The target is an inorganic diphosphatase from Thermoprotei: MYLIPRKLKDLGAGTRVPNYIFVIIEVSAGSDVEYIYDEDLDLIVVNKVLRPPLRYSFNRGFIPGTRDVNGELLRSIVLSEHSFEPGSLVESKPLGVLNIQTKDLSIEEVVSVPHERIDPVYGRYKDINDLSKDLIHKITDFINRYYGEQRSVGDEIMINWRTSEYAKEKILESVKRASLERRS

The starting binder is an antibody Fv: VH: EVKLVESGGGLVQPGGSRKLSCAASGFLFDYFRMAWVRQAPGKGPEWVAFIRARGSRTYYADTVTGRFTISRENAKNTLYLEMSSLRSEDTAMYYCARIAHNPSIYNALDYWGQGTSVTVSS VL: DVVMTQTPLSLPVSLGDQASISCRSSQSLLDYYGDNDLHWYLQKPGQSPKLLIYKVSNRASGVPDRFSGSGSGTDFTLKISRVEAEDLGVYFCSQTAHKPYTFGGGTKLEIK

Backbone model:
Amino acid sequence: MYLIPRKLKDLGAGTRVPNYIFVIIEVSAGSDVEYIYDEDLDLIVVNKVLRPPLRYSFNRGFIPGTRDVNGELLRSIVLSEHSFEPGSLVESKPLGVLNIQTKDLSIEEVVSVPHERIDPVYGRYKDINDLSKDLIHKITDFINRYYGEQRSVGDEIMINWRTSEYAKEKILESVKRASLERRS
Amino acid sequence: EVKLVESGGGLVQPGGSRKLSCAASGFLFDYFRMAWVRQAPGKGPEWVAFIRARGSRTYYADTVTGRFTISRENAKNTLYLEMSSLRSEDTAMYYCARIAHNPSIYNALDYWGQGTSVTVSS
Amino acid sequence: DVVMTQTPLSLPVSLGDQASISCRSSQSLLDYYGDNDLHWYLQKPGQSPKLLIYKVSNRASGVPDRFSGSGSGTDFTLKISRVEAEDLGVYFCSQTAHKPYTFGGGTKLEIK
Repeated sequence: MYLIPRKLKDLGAGTRVPNYIFVIIEVSAGSDVEYIYDEDLDLIVVNKVLRPPLRYSFNRGFIPGTRDVNGELLRSIVLSEHSFEPGSLVESKPLGVLNIQTKDLSIEEVVSVPHERIDPVYGRYKDINDLSKDLIHKITDFINRYYGEQRSVGDEIMINWRTSEYAKEKILESVKRASLERRS
Repeated sequence: EVKLVESGGGLVQPGGSRKLSCAASGFLFDYFRMAWVRQAPGKGPEWVAFIRARGSRTYYADTVTGRFTISRENAKNTLYLEMSSLRSEDTAMYYCARIAHNPSIYNALDYWGQGTSVTVSS
Repeated sequence: DVVMTQTPLSLPVSLGDQASISCRSSQSLLDYYGDNDLHWYLQKPGQSPKLLIYKVSNRASGVPDRFSGSGSGTDFTLKISRVEAEDLGVYFCSQTAHKPYTFGGGTKLEIK
């Protein structure tokens, strides 16, 4: 009997979408190494090393079974007291979307927390509006520093936060897009 | 600001090979899908190939499948097109082009290089 | 493949005239989200194409308001309300609703 291993990207977005989603961790909170899932290799690979002293202030991963408008897997920040290892599956609850805009980019990342069973403190949050100002500033500061090295000369980076209802709609849309792309 | 500079064109015999390069600057290259588009003299443009922003997922026109390979080196902000088994009908100006990232512009080619000419002639 | 047919092939005008260019697709360009994925490019002599209009009617950055696009489904039109010398060149329509993405053959806007 031959078993064909299921690729991480094909695990699906969860059993209770969009209220709960699966996130496969790419980057652990505290890491100075950015990892990214390579769909061709079915591996989480080193993408780059961040310039000191920058380190990820949160976990980041991808939502399997999704496609955004650019054909990429939908990404999610996972806010937690815990640092999750790359390749871990964390069932999570979407709180909102972080929108990062320049004049020619519009990057959207889901912001989620683990299921209450995994993280009882963060898992109680229901919406981006439940996050403290300190946590918002911590995330925003990382984003500004991360993109500040790479942005075009003179361009401003704008950061907008969207609610959990927007996040759930985006997740559903991305699951549907992935389903349509599998038929072609 | 946004700059796409192609190189590597020239005269080549049928059955020959060429590798085109496109140096990109003025934008976050890693975030954009990129394309090669060609235009034969007096004709409309033709999509040759495109590649996703991160990773190796590619698309090729039927007319070049098996003969051309699109690739990118994000660390060097460079897009490539390797062409082999060249034919006279591959004679064209080859453009490096950026596929718009903004959802409101969706899949349009928002910036083009100046092109590099490839002529396949015996 | 979706065939994009432009008419006329050549459009002689006097400066200040209104110009109208037609683009017809062999299949509907309406996408899943209700948008028509039809774009217009201008290629001036000796230059590469530049994006002019995206998704039927939206002007790219820096494009003057004398350019307007309209249409849906399979029939699309680009209009120039008052042609200026800088508008001369070849106009291409392009669709990104169906792979492979395709271009029209072009319409040359030139002085009478």

The site includes the target's Q101–I107 segment, the helix bearing Y147, a loop from R67 to E72, the acidic pair E39 and D40, and a helix carrying K176 and R177. Binder residues are marked VH or VL, unmarked residues belong to the target, and numbering is sequential along each chain.

All structures and binding outcomes here are computed predictions, not laboratory measurements. Each variant is compared with the parent, the best design so far.

## VH Y31T + R54Y

What happens with threonine in CDR-H1 and tyrosine in CDR-H2? The pair is predicted to weaken binding greatly. In the parent, VH Y31 lies against L105, I107 and Y147 and hydrogen-bonds to Y147, while VH R54 rests on I36. The variant cannot be placed reliably on the target, so its contacts are unknown. Threonine may be too short for that hydrophobic patch, but the two substitutions cannot be separated.

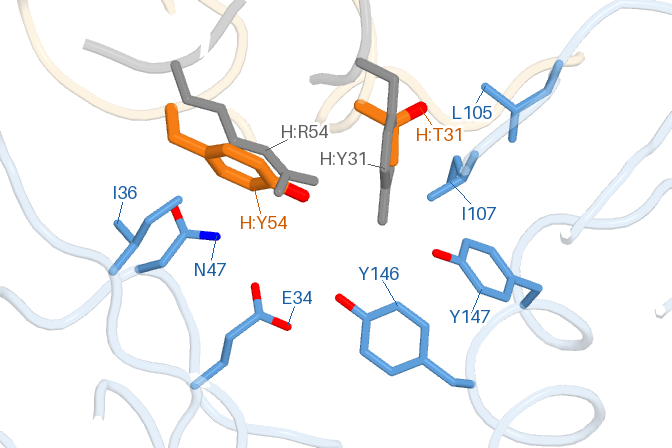
VH Y31T + R54Y near I36, L105, I107 and Y147, with old side chains gray, new ones orange and target residues blue. These views use one predicted model apiece and draw its polar contacts as dashes; only those that persist from model to model count as bonds in the text.

## VH Y31F

Does this tyrosine need its hydroxyl? Removing it is predicted to weaken binding. Phenylalanine still covers L105, I107 and Y147 but cannot hydrogen-bond to Y147. The VH G26 backbone bond to S152 and the VH R33 contact with N70 also disappear. The hydroxyl probably helps hold the ring, and its loop, in position.

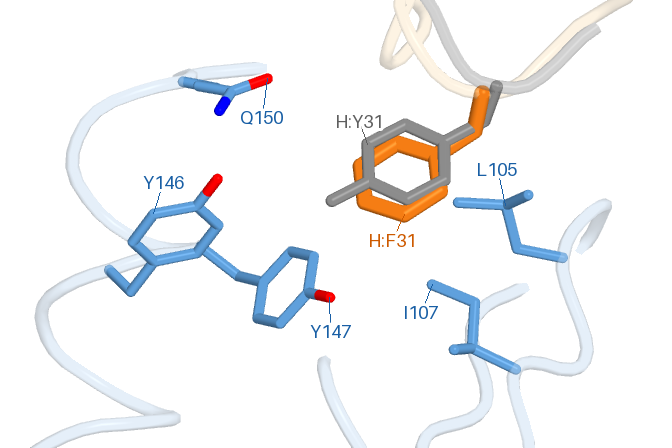
VH Y31F beside L105, I107 and Y147.

## VH Y31R + A53P

How do an arginine in CDR-H1 and a proline in CDR-H2 fare together? They are predicted to weaken binding sharply. VH R31 keeps the tyrosine's packing and its hydrogen bond to Y147, but brings a positive charge near R60. Proline presses against E72, which alanine only grazed, while VH R52 trades its salt bridge with E72 for one with E181 and VH S56 loses its hydrogen bonds to D40. Charge repulsion, a distorted CDR-H2, or both could be responsible.

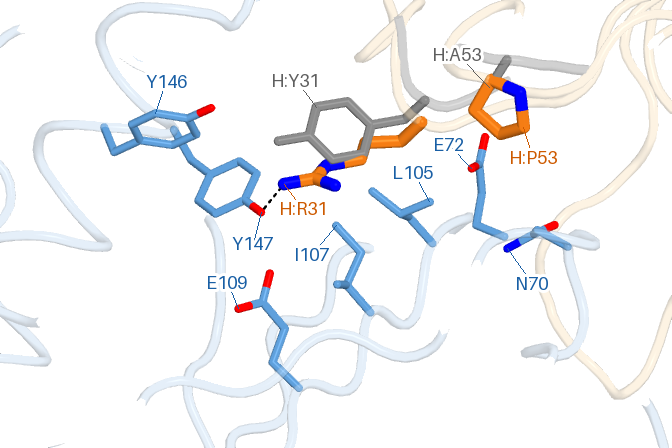
VH Y31R + A53P with E72, L105, I107 and Y147.

## VH Y106F

What does the same hydroxyl deletion do in CDR-H3? Predicted binding is essentially unchanged, and the parent stays. VH Y106 leans on V69, whereas phenylalanine makes no lasting contact with the target. That contact apparently contributes little.

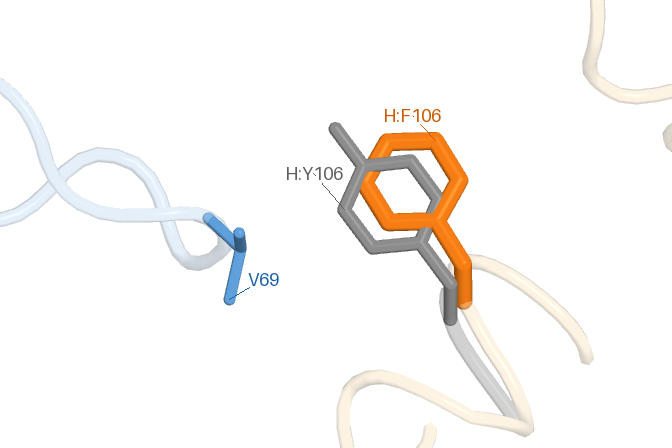
VH Y106F next to V69.

## VH H101Q

Can glutamine stand in for this CDR-H3 histidine? The substitution is predicted to weaken binding. VH H101 sits among N70, L105, S106 and I107, hydrogen-bonding to N70 and the backbone of S106. Glutamine touches only N70 and L105 and makes neither bond. Although polar, it seems to lack the flat, rigid shape that lets histidine span both target segments.

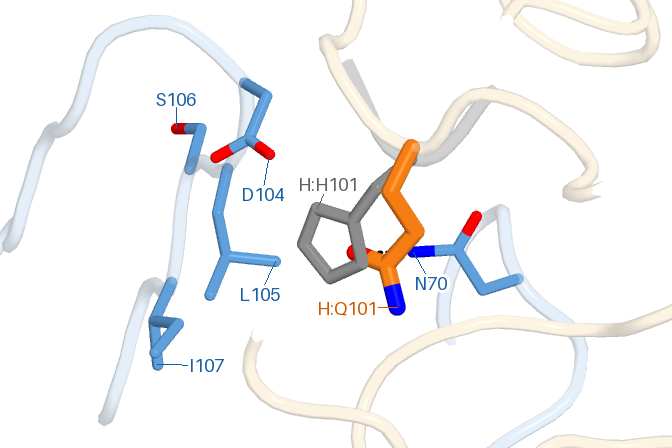
VH H101Q among N70, L105, S106 and I107.

## VH H101I

What about a hydrophobic side chain there? Isoleucine is predicted to weaken binding severely. It too keeps only N70 and L105, and its side chain cannot hydrogen-bond. The binder also shifts: VH D30 gains a salt bridge with K48, while VH L28 leaves Q150 and VH R33 leaves N70. A branched, nonpolar group probably fits this partly polar spot poorly.

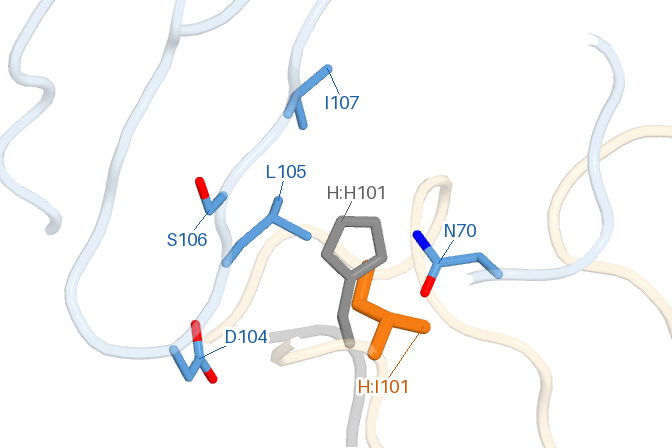
VH H101I with N70 and the D104–I107 stretch.

## VH N102K

What does lysine do at the neighboring position? It is predicted to strengthen binding, and this variant becomes the parent. Asparagine merely brushes D104. Lysine lies along D104 and L105 and hydrogen-bonds to Q101 and the backbone of T102. Its length plausibly provides both a hydrocarbon stem for packing and an amino group that reaches new partners, outweighing the loss of the VH G26 backbone bond to S152.

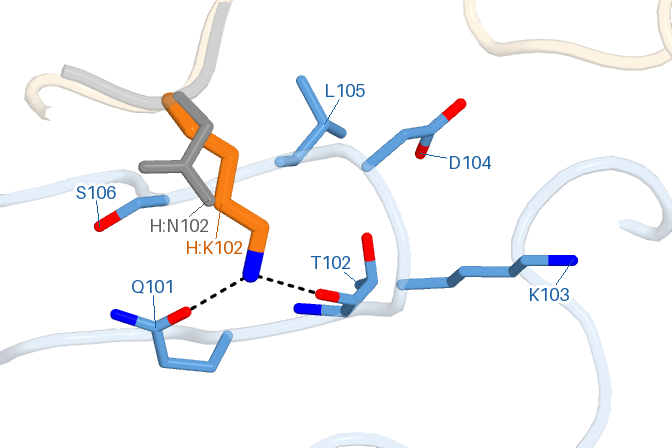
VH N102K alongside target residues Q101 to S106.

## VH Y31F + R98L

How does the new parent respond to a pair of nonpolar replacements? A large weakening of binding is predicted. In the parent, VH R98, at the base of CDR-H3, lies against D104 and forms a salt bridge with it. Leucine cannot pair with that charge, and phenylalanine lacks the hydroxyl that bonds to Y147. No dependable model of the complex emerges. VH Y31F was already unfavorable in the earlier parent, so leucine's share is uncertain.

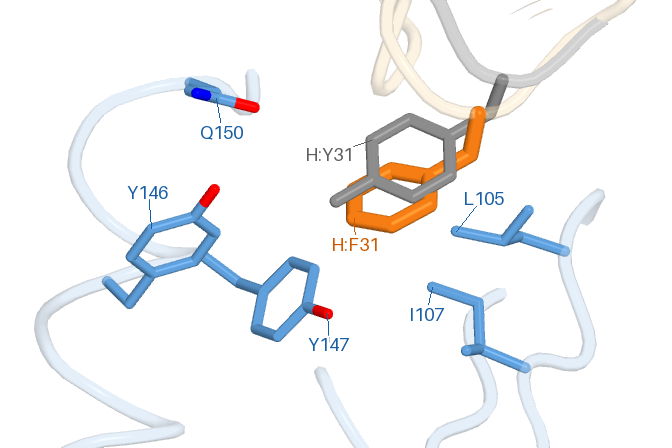
The VH Y31F substitution of this pair, near L105, I107 and Y147.

## VH F27L

Does it matter if this CDR-H1 ring becomes leucine? Binding is predicted to stay about the same, so the parent is retained. VH F27 only skims D104 and S152, and leucine has no persistent target contact. There seems to be little at the interface to lose.

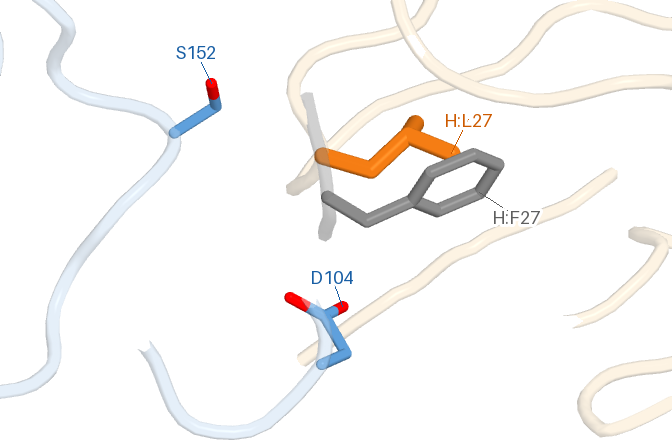
VH F27L near D104 and S152.

## VH G55I

What follows from giving this CDR-H2 glycine a side chain? Isoleucine is predicted to weaken binding substantially. Glycine sits just at the edge of D40, while isoleucine packs against I36. Around it, VH S56 loses a hydrogen bond to D40 and the VH A53 backbone loses one to E72, although VH R57 gains a salt bridge with D40. The loop may depend on glycine's small size or backbone freedom.

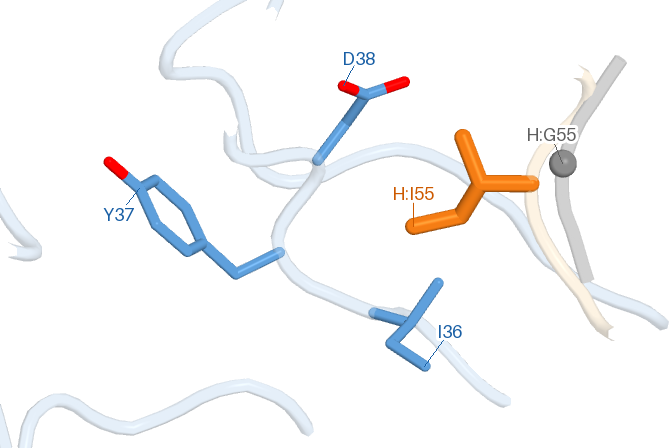
VH G55I near I36, Y37 and D38, with the old binder laid onto the new pose.

## VH R98F

Can an aromatic ring replace this arginine? On its own, this substitution is predicted to weaken binding drastically. Phenylalanine cannot form the salt bridge with D104, and the binder's position on the target becomes uncertain. Both variants lacking VH R98 behave this way, suggesting that the charge pair is an anchor, though arginine may also support the shape of CDR-H3.

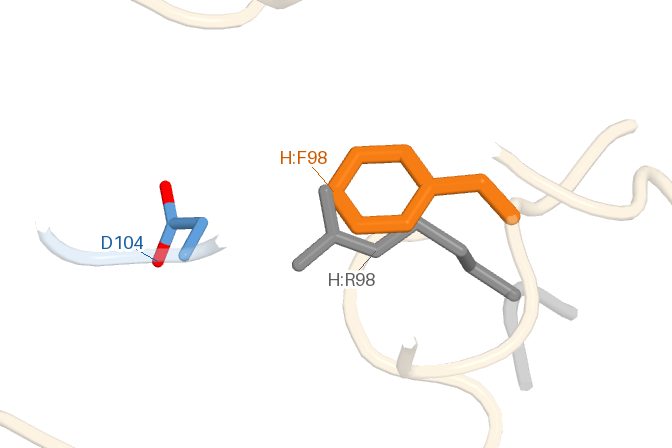
VH R98F beside D104.

## VH Y31S

Is a hydroxyl without the ring enough? Serine is predicted to leave binding far weaker. It touches L105 but loses I107 and Y147, hydrogen bond included. Since phenylalanine cost less in the earlier parent, the position appears to need bulk to cover the patch as well as a polar tip that reaches Y147.

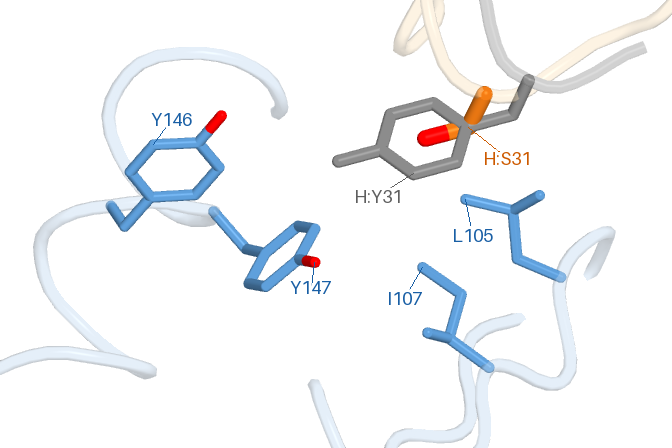
VH Y31S facing L105, I107 and Y147.

## VH K102T

What if the lysine gives way to a short polar residue? Threonine is predicted to weaken binding. It keeps L105 but loses D104 and the hydrogen bonds to Q101 and T102. Next door, VH H101 loses I107 and its bond to the S106 backbone. As with asparagine, limited reach is the likely shortcoming.

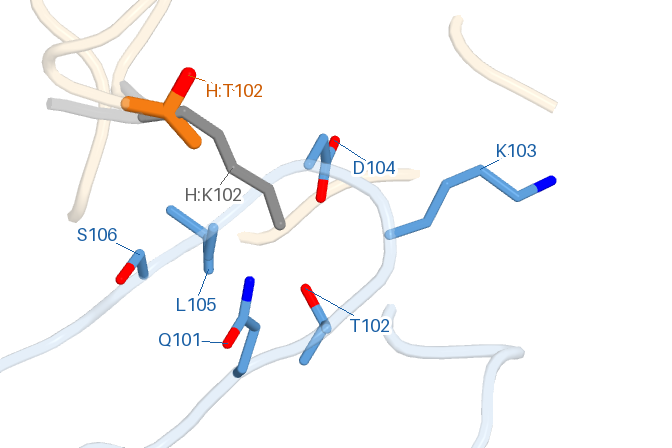
VH K102T along the target's Q101–S106 segment.

## VH D30E + VL D35N

What comes of lengthening an acidic side chain in CDR-H1 and neutralizing one in CDR-L1? Together they are predicted to strengthen binding, and both are kept. Neither aspartate holds a steady target contact, nor does VL N35. VH E30 comes near the like-charged E34, which would ordinarily be unfavorable, and VH R33 gains a hydrogen bond to N70. These contacts do not clearly explain the gain, and neither substitution can be credited alone.

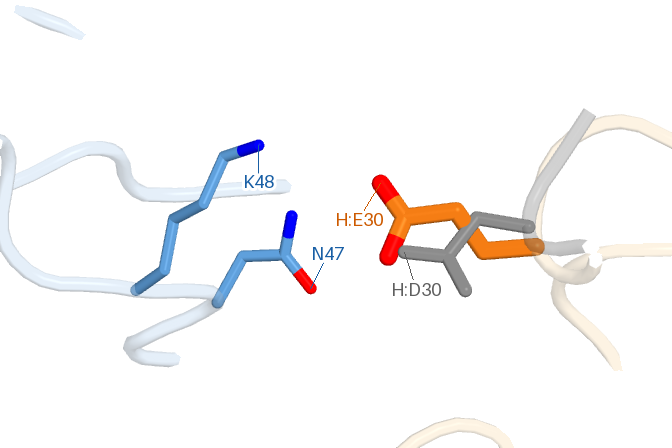
The VH D30E substitution of this pair, near N47 and K48.

## The resulting design

The best design carries VH D30E + VH N102K + VL D35N and is predicted, with a confidently modelled interface, to bind more strongly than the start: VH: EVKLVESGGGLVQPGGSRKLSCAASGFLFEYFRMAWVRQAPGKGPEWVAFIRARGSRTYYADTVTGRFTISRENAKNTLYLEMSSLRSEDTAMYYCARIAHKPSIYNALDYWGQGTSVTVSS VL: DVVMTQTPLSLPVSLGDQASISCRSSQSLLDYYGNNDLHWYLQKPGQSPKLLIYKVSNRASGVPDRFSGSGSGTDFTLKISRVEAEDLGVYFCSQTAHKPYTFGGGTKLEIK

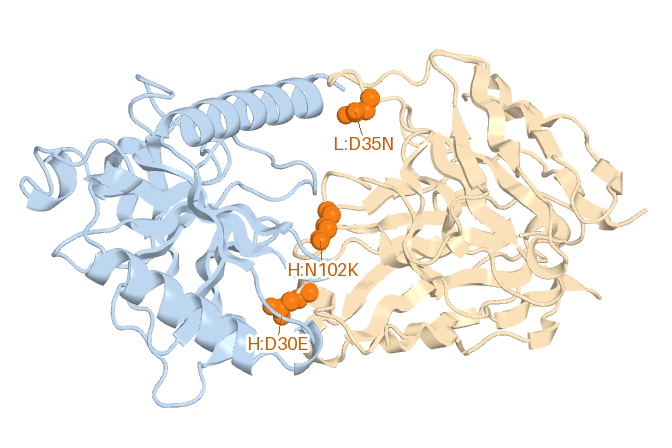
The whole final complex, with the target pale blue, the binder pale orange and side chains that differ from the start as orange spheres.

The predictions favor a binder built around the target's Q101–I107 segment. They favor tyrosine at VH 31 to cover L105 and I107 and bond to Y147, arginine at VH 98 to pair with D104, and histidine at VH 101 to span N70 and S106. At VH 102 they favor a long hydrogen-bond donor, lysine, that reaches Q101 and the T102 backbone. VH E30 and VL N35 are supported only as a pair.

VH 27 and VH 106 tolerate the conservative changes tried, while the VL Y32 and VL Y33 contacts with K176 and R177 remain untested. The predictions argue against shortening VH 31 or VH 102, removing the hydrogen-bonding groups at VH 31 or VH 101, making VH 98 nonpolar, or putting a bulky branched residue in place of VH G55.